Side-chain requirements of a nanobody against Streptomyces chorismate mutase

A lone tryptophan supplies the only aromatic side chain at this site on Streptomyces chorismate mutase, where helices and loops otherwise present mostly aliphatic and charged residues. Every structure and every verdict on binding below comes from computation rather than experiment.

Target sequence: MSPAPGPAAVRAVRGGITVAEDSPRQIADATRTLVGELLVRNGLERDAVISLIFTCSPDLTSDTPALALREDGWEVPALCAADTAWSGAPARTVRVLAHVTSCGPLAPVYLGDCAPTRPVQSPA

Starting nanobody: EVQLVESGGGLVQPGRSLTLSCAASGFLDDGYHVGWYRQAPGKQRELVAAILPLEIYYADSVKGRFTISRDNAKNSIYLQMNSLRPEDTALYYCAANRGRTLRFYWGQGTQVTVSS

Co-folded model of the target and the binder:
Amino acid sequence: MSPAPGPAAVRAVRGGITVAEDSPRQIADATRTLVGELLVRNGLERDAVISLIFTCSPDLTSDTPALALREDGWEVPALCAADTAWSGAPARTVRVLAHVTSCGPLAPVYLGDCAPTRPVQSPA
Amino acid sequence: EVQLVESGGGLVQPGRSLTLSCAASGFLDDGYHVGWYRQAPGKQRELVAAILPLEIYYADSVKGRFTISRDNAKNSIYLQMNSLRPEDTALYYCAANRGRTLRFYWGQGTQVTVSS
Repeated sequence: MSPAPGPAAVRAVRGGITVAEDSPRQIADATRTLVGELLVRNGLERDAVISLIFTCSPDLTSDTPALALREDGWEVPALCAADTAWSGAPARTVRVLAHVTSCGPLAPVYLGDCAPTRPVQSPA
Repeated sequence: EVQLVESGGGLVQPGRSLTLSCAASGFLDDGYHVGWYRQAPGKQRELVAAILPLEIYYADSVKGRFTISRDNAKNSIYLQMNSLRPEDTALYYCAANRGRTLRFYWGQGTQVTVSS
């Protein structure tokens, strides 16, 4: 049994997906998969999504995730920024921060080994 | 453009099993992500199980008791519900999400009532 819903509010949820290769098709397919899983796992309709902020790792240069959903007829405000290039950053990764209207807690979604973690430091 | 019709709901005693079926009109290929949601009165609708591109998902409350499956040849989605409990009482909805457009298609629901 689910808990009683709380009041609807603006909430945020994060996610990420590893992309098989730097191609427009693979970036678009990965973006759709990631957003679809965010919606399904959190029980969100498209109309609950206020905005999507994507980031791409530096090795993804062939296209932008922000346009993939528009090509399929979903006019959601979206943009894509470059991710920080740092030694612990996962390769070929699209990440998203979604702002949504929701009544309950939201779970992040990471597909592939792309959740941000600190690199293991070698003990001296 | 895809219509979903659930069946198989009913009144059952605790500990029994029930199979829900969802027949689709229109083509339901592997490009659709499919799932079952449920809603009890006064509660938020919740995801029960889903067949997603990279995994089959189950809510913790049903893991080990429920099994989702699909049969593309019969254009159908199933939910096998074993070891039913009174807290499984809800209106169960079949849903399909077209992965390319992220649009959801919903059935009208089938009632499952678990009581002595």

Numbering is sequential along each chain and follows no antibody scheme. In the starting model, binder L102 lies against target W74, binder L47, L52 and F104 gather around target V40, and binder E55 forms a salt bridge with target R41. Each mutant is compared with its parent, the best design at that point.

1. P to H at position 53, in CDR2, gives a large predicted loss. The proline only grazes target T33 and E37, and the mutant cannot be placed with confidence, so contacts offer no explanation. Proline's rigidity may help to shape the loop.

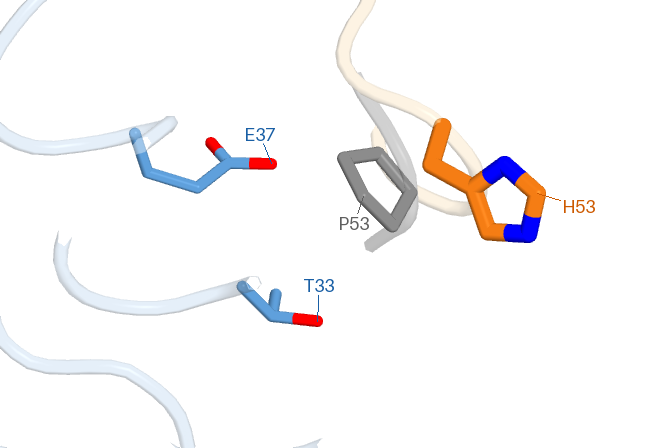
P to H at position 53, with the old side chain in gray, the new one in orange and target T33 and E37 in blue. Each close-up shows one of several predicted models, with close polar atoms joined by dashes; a bond that most other predictions lack is treated as absent in the text.

2. H to I at position 33, in CDR1, is predicted to be advantageous. Histidine makes no consistent contact, whereas isoleucine rests against target V40, plausibly because two branched hydrocarbons fit together without burying a polar group. This mutant becomes the parent.

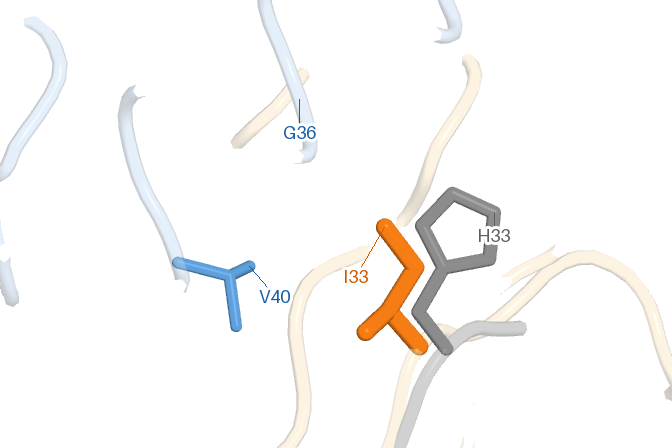
H to I at position 33, beside target G36 and V40.

3. L to H at position 52, P to K at position 53 and R to N at position 100 together bring a large predicted loss. In the parent, L52 touches target E37 and V40, P53 meets target T33, and R100 of CDR3 lies near the similarly charged target R32. No reliable complex emerges, and the mutations' effects cannot be separated.

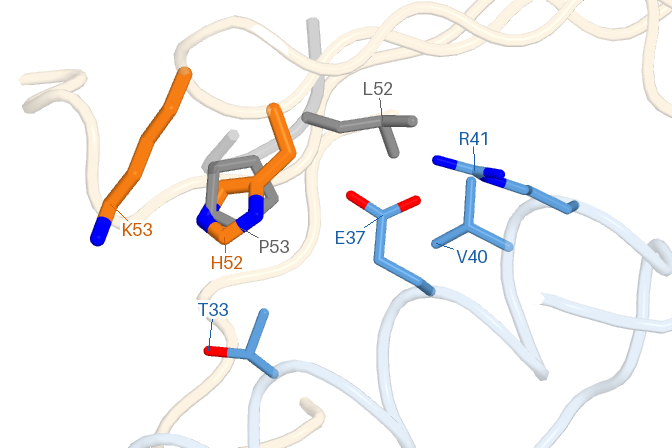
L to H at position 52 and P to K at position 53, with target T33, E37, V40 and R41.

4. L to Q at position 102, in CDR3, is predicted to be damaging. Leucine sits among target V35, L39, R46 and W74. Glutamine keeps only L39 and W74, and binder R103 stops resting on target R46. An amide probably fits this largely nonpolar patch less well.

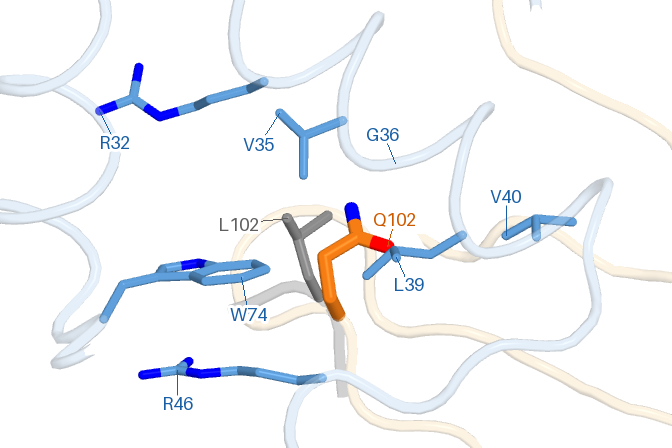
L to Q at position 102, among target V35, L39, R46 and W74.

5. N to F at position 97, in CDR3, yields a large predicted gain. Asparagine reaches only target V40, while the ring also covers G36 and L39. Glycine leaves room on a helix face, which a flat, nonpolar ring seems well suited to fill. Although binder L52 loses target V40 and binder L54 loses target L111, F97 joins I33 in the parent.

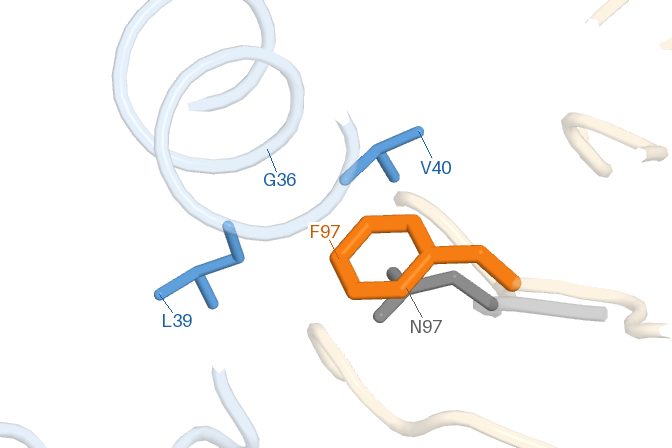
N to F at position 97, with target G36, L39 and V40.

6. Combining L to G at position 52, F to N at position 97 and T to S at position 101 is predicted to be severely damaging. G52 scarcely reaches target E37, and N97 gives up target G36 and L39, though S101 adds a backbone hydrogen bond to target D72. Mutant 5 makes removal of the ring the likeliest cause, but it is not isolated here.

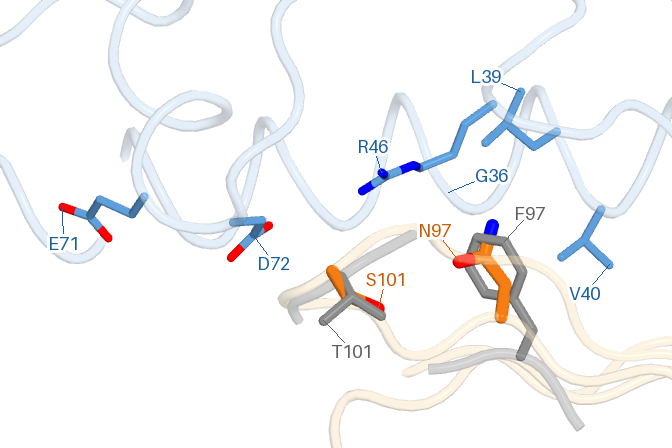
F to N at position 97 and T to S at position 101, with target G36, L39, V40, R46 and D72.

7. G to S at position 99, in CDR3, is predicted to be tolerated. Both residues merely skim target R32, so the added hydroxyl apparently finds little to do. The parent keeps glycine.

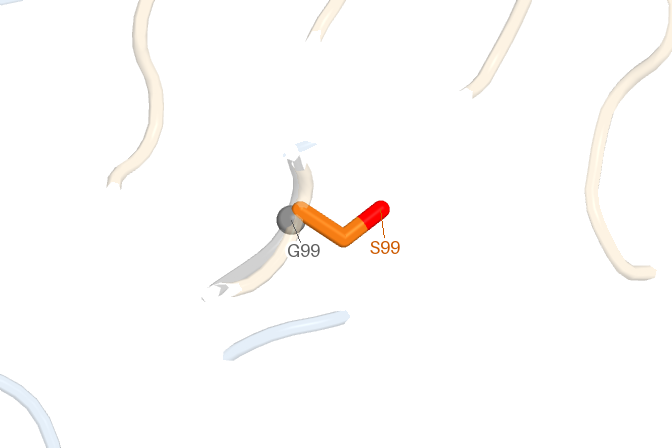
G to S at position 99, with no target residue near enough to draw.

8. T to S at position 101, in CDR3, leaves predicted binding about the same. The backbone hydrogen bond to target R46 persists, suggesting that threonine's methyl group is dispensable. The mutation is not carried forward.

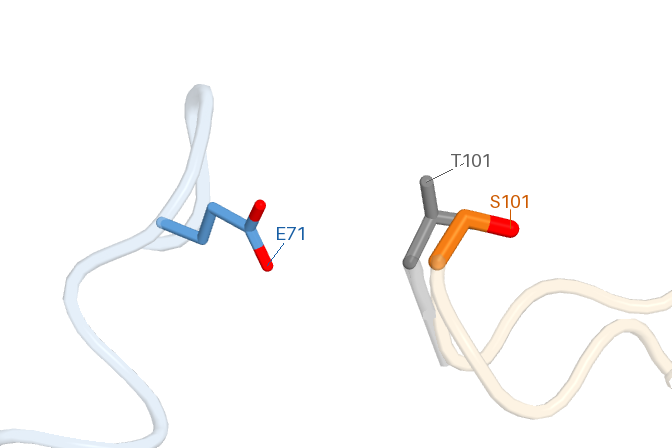
T to S at position 101, near target E71.

9. A large predicted loss follows F to R at position 97. The ring covering target G36, L39 and V40 is gone, and no dependable binding arrangement is found. A charged, strongly hydrated side chain is presumably a poor match for that nonpolar surface.

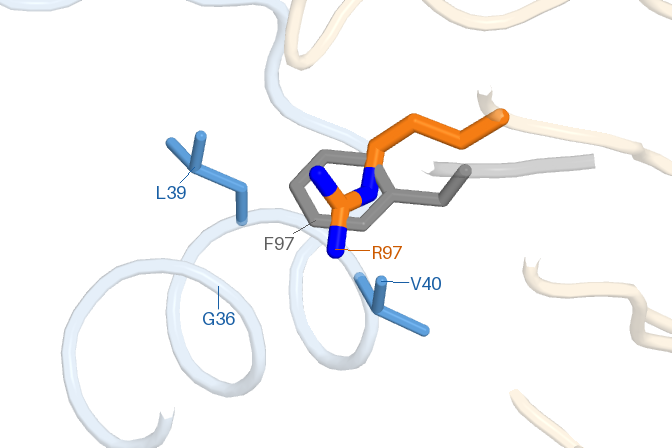
F to R at position 97, with target G36, L39 and V40.

10. F to I at position 104, in CDR3, is predicted to be highly damaging. Phenylalanine spans target L39, V40, L44 and E45, but isoleucine retains only E45, and new contacts from binder L52 and L54 do not compensate. Both side chains are hydrophobic, so the ring's reach and shape probably matter.

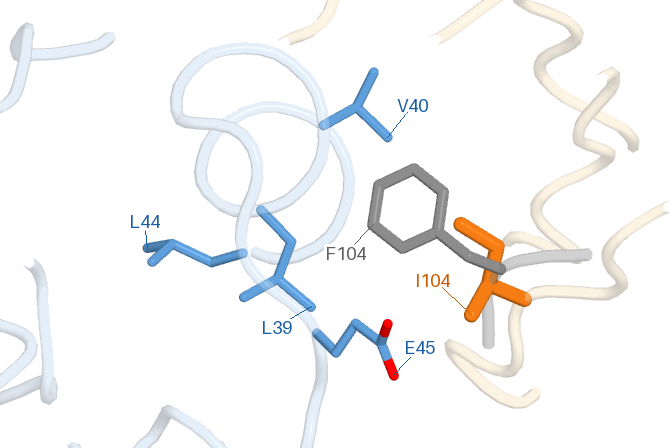
F to I at position 104, with target L39, V40, L44 and E45.

11. R to Q at position 103, in CDR3, is predicted to be neutral. Glutamine still leans on target R46 while removing a close approach of two positive charges, which suggests that the repulsion costs little. The parent retains arginine.

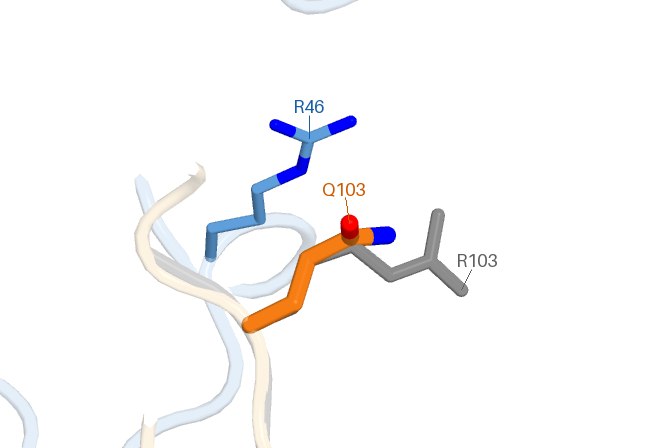
R to Q at position 103, beside target R46.

12. L to K at position 52, F to S at position 97 and L to S at position 102 produce a large predicted loss. K52 forms a salt bridge with target E37, but neither serine holds a steady contact, whereas F97 and L102 cover target G36, L39, V40 and W74. The binder shifts, and its E55 parts from target R41. Lost nonpolar packing plausibly outweighs the new charge pair.

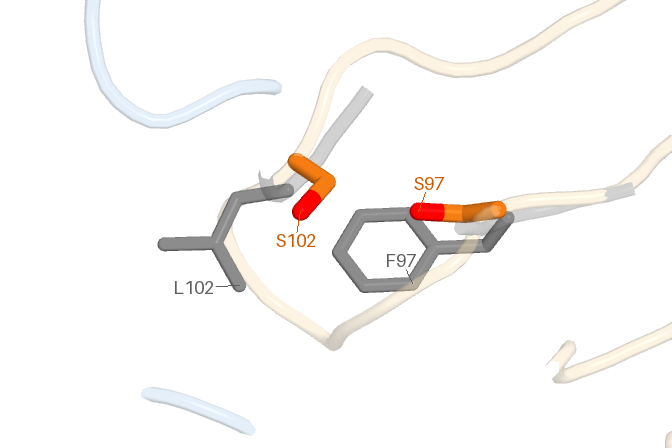
L to S at position 102 and F to S at position 97, with the parent overlaid on the new pose and no target residue close enough to draw.

13. L to R at position 102 is predicted to be strongly damaging. Leucine contacts target W74, while arginine only brushes target E45, R46 and D47, and binder F97 loses target G36. A long cation seems ill suited to a nonpolar patch bordered by a target arginine.

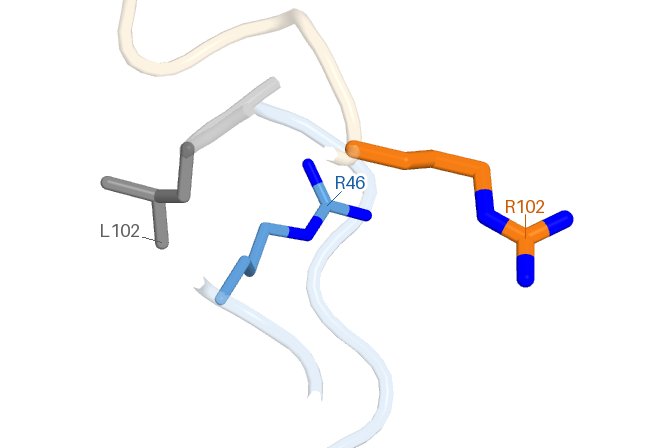
L to R at position 102 near target R46, with the parent overlaid on the new pose.

14. T to W at position 101, L to I at position 102 and F to L at position 104 incur a large predicted loss. The parent residues provide a backbone hydrogen bond to target R46 and packing against target W74, L39, V40, L44 and E45. The mutant's placement is uncertain. Losing the ring at 104 echoes mutant 10, but any of the three mutations could contribute.

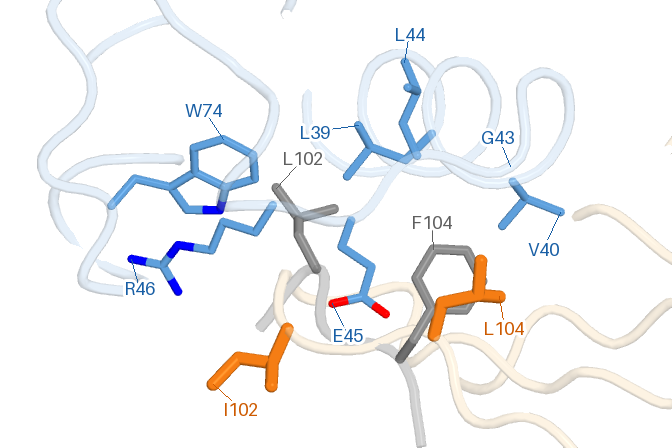
F to L at position 104 and L to I at position 102, with target L39, V40, L44, E45, R46 and W74.

15. L to G at position 52, G to L at position 99 and T to S at position 101 give a predicted gain. G52 nearly loses target E37, L99 lightly extends from target R32 to T33 and G36, and S101 keeps the backbone bond to target R46. Binder I33 gains target G36 and E37, and binder P53 gains target T33, although binder F104 loses target L44. The loops may settle closer to the helix, but no single mutation can be credited. All three enter the parent.

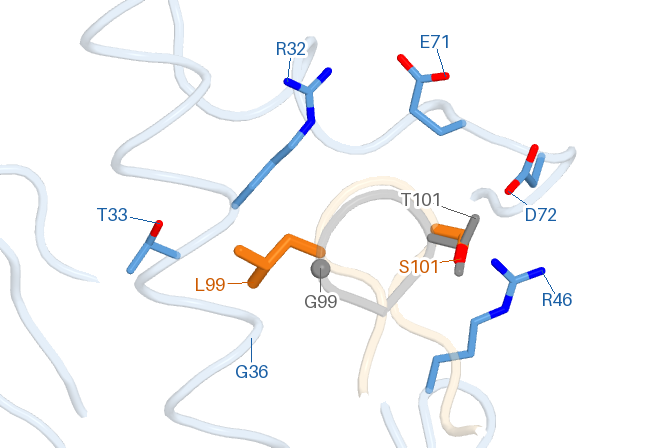
T to S at position 101 and G to L at position 99, with target R32, T33, G36 and R46.

16. R to E at position 100, L to A at position 102 and F to Y at position 104 are predicted to be tolerated together. E100 gives up both a salt bridge with target E71 and a like-charge approach to target R32. A102 keeps target R46 and W74 but loses V35. Y104 preserves the packing on target V40 and E45 and adds a hydrogen bond to the backbone of target L44. Gains and losses may cancel, and the parent stands.

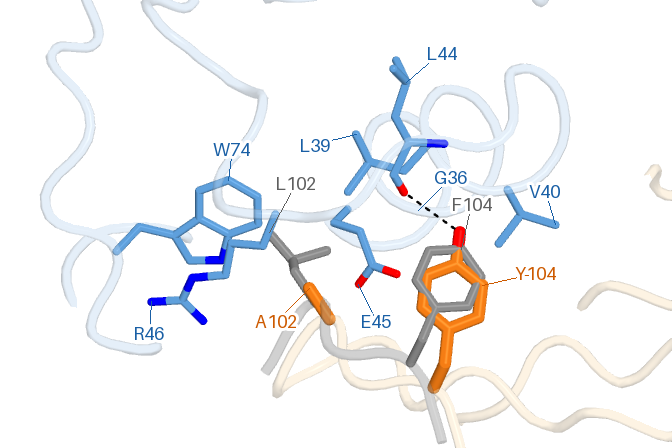
L to A at position 102 and F to Y at position 104, with target V40, L44, E45, R46 and W74.

17. G to D at position 52, Y to F at position 57 and L to H at position 102 make little predicted difference. D52 touches target E37 despite their shared charge, and F57 keeps tyrosine's contact with target R41. H102 loses target V35, retains R46 and W74, and hydrogen bonds to target D72, which may offset its polarity. None is carried forward.

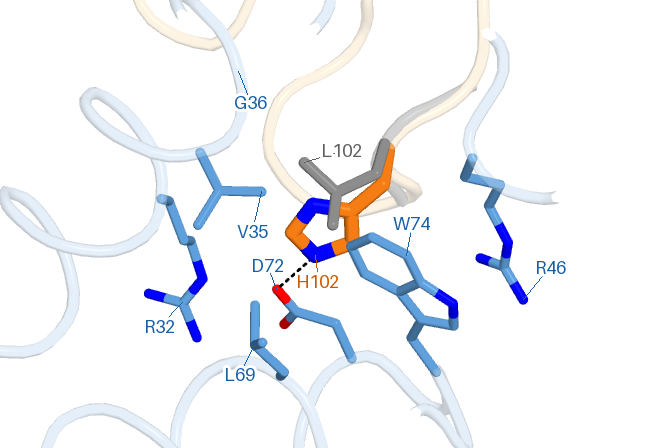
L to H at position 102, among target V35, R46, D72 and W74.

18. Y to N at position 57, in CDR2, is predicted to be tolerated. Asparagine still meets target R41, so a ring appears unnecessary here. Binder E46 loses its hydrogen bond to target S2 and binder L47 loses target V40, without evident cost. The parent is unchanged.

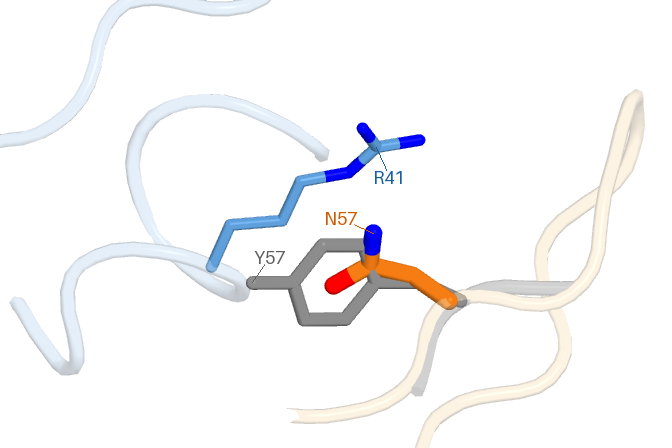
Y to N at position 57, beside target R41.

19. I to N at position 33 results in a predicted loss. Packing against target G36, E37 and V40 gives way to a hydrogen bond with E37, and binder L47 also loses target V40. As with the original histidine, a polar side chain seems to serve this helix face less well than isoleucine.

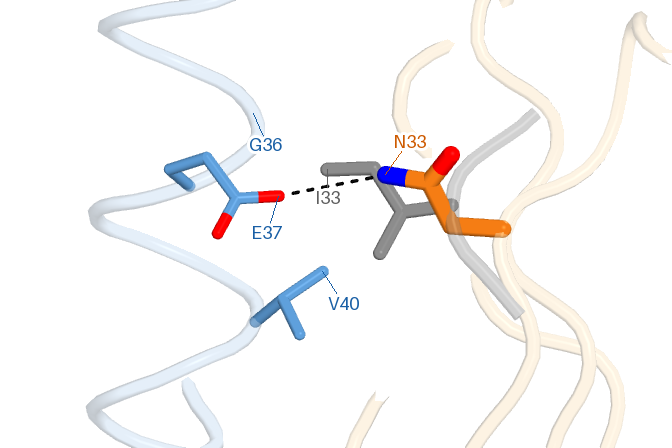
I to N at position 33, with target G36, E37 and V40.

Mutant 15 is the best design overall, with a confidently modelled interface and a large predicted gain over the start. It differs from the starting nanobody in carrying I33, G52, F97, L99 and S101.

Final nanobody: EVQLVESGGGLVQPGRSLTLSCAASGFLDDGYIVGWYRQAPGKQRELVAAIGPLEIYYADSVKGRFTISRDNAKNSIYLQMNSLRPEDTALYYCAAFRLRSLRFYWGQGTQVTVSS

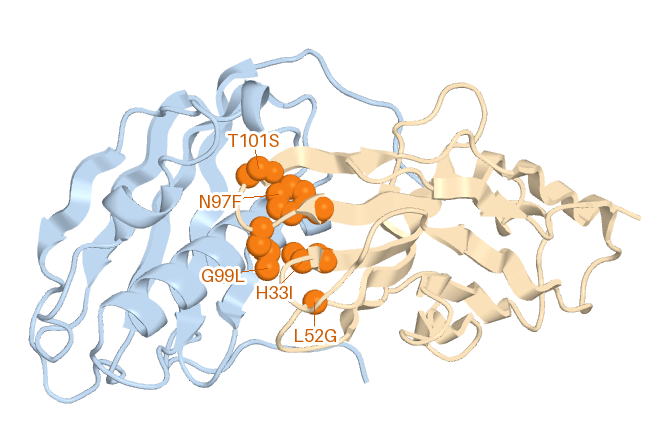
The whole final complex, with the target in pale blue, the binder in pale orange and side chains that differ from the start as orange spheres.

The predictions favor a binder that covers the target helix around G36, L39 and V40 with well-fitting nonpolar side chains. The clearest preferences are phenylalanine at binder position 97, isoleucine at 33 and an aromatic ring at 104, where tyrosine is tolerated alongside other mutations. Leucine suits position 102, against target W74, although alanine and histidine, which keep that contact, are accepted in combinations. Proline at 53 is worth retaining, while glycine at 52 and leucine at 99 are favored only as a set with serine at 101.

Binder positions 57, 101 and 103 accept the single substitutions examined with little predicted change. The predictions disfavor polar or charged residues at 97, polar residues at 33, isoleucine at 104, glutamine or arginine at 102, and histidine at 53. They also argue against giving up packing on the target helix in exchange for a hydrogen bond or salt bridge to its E37.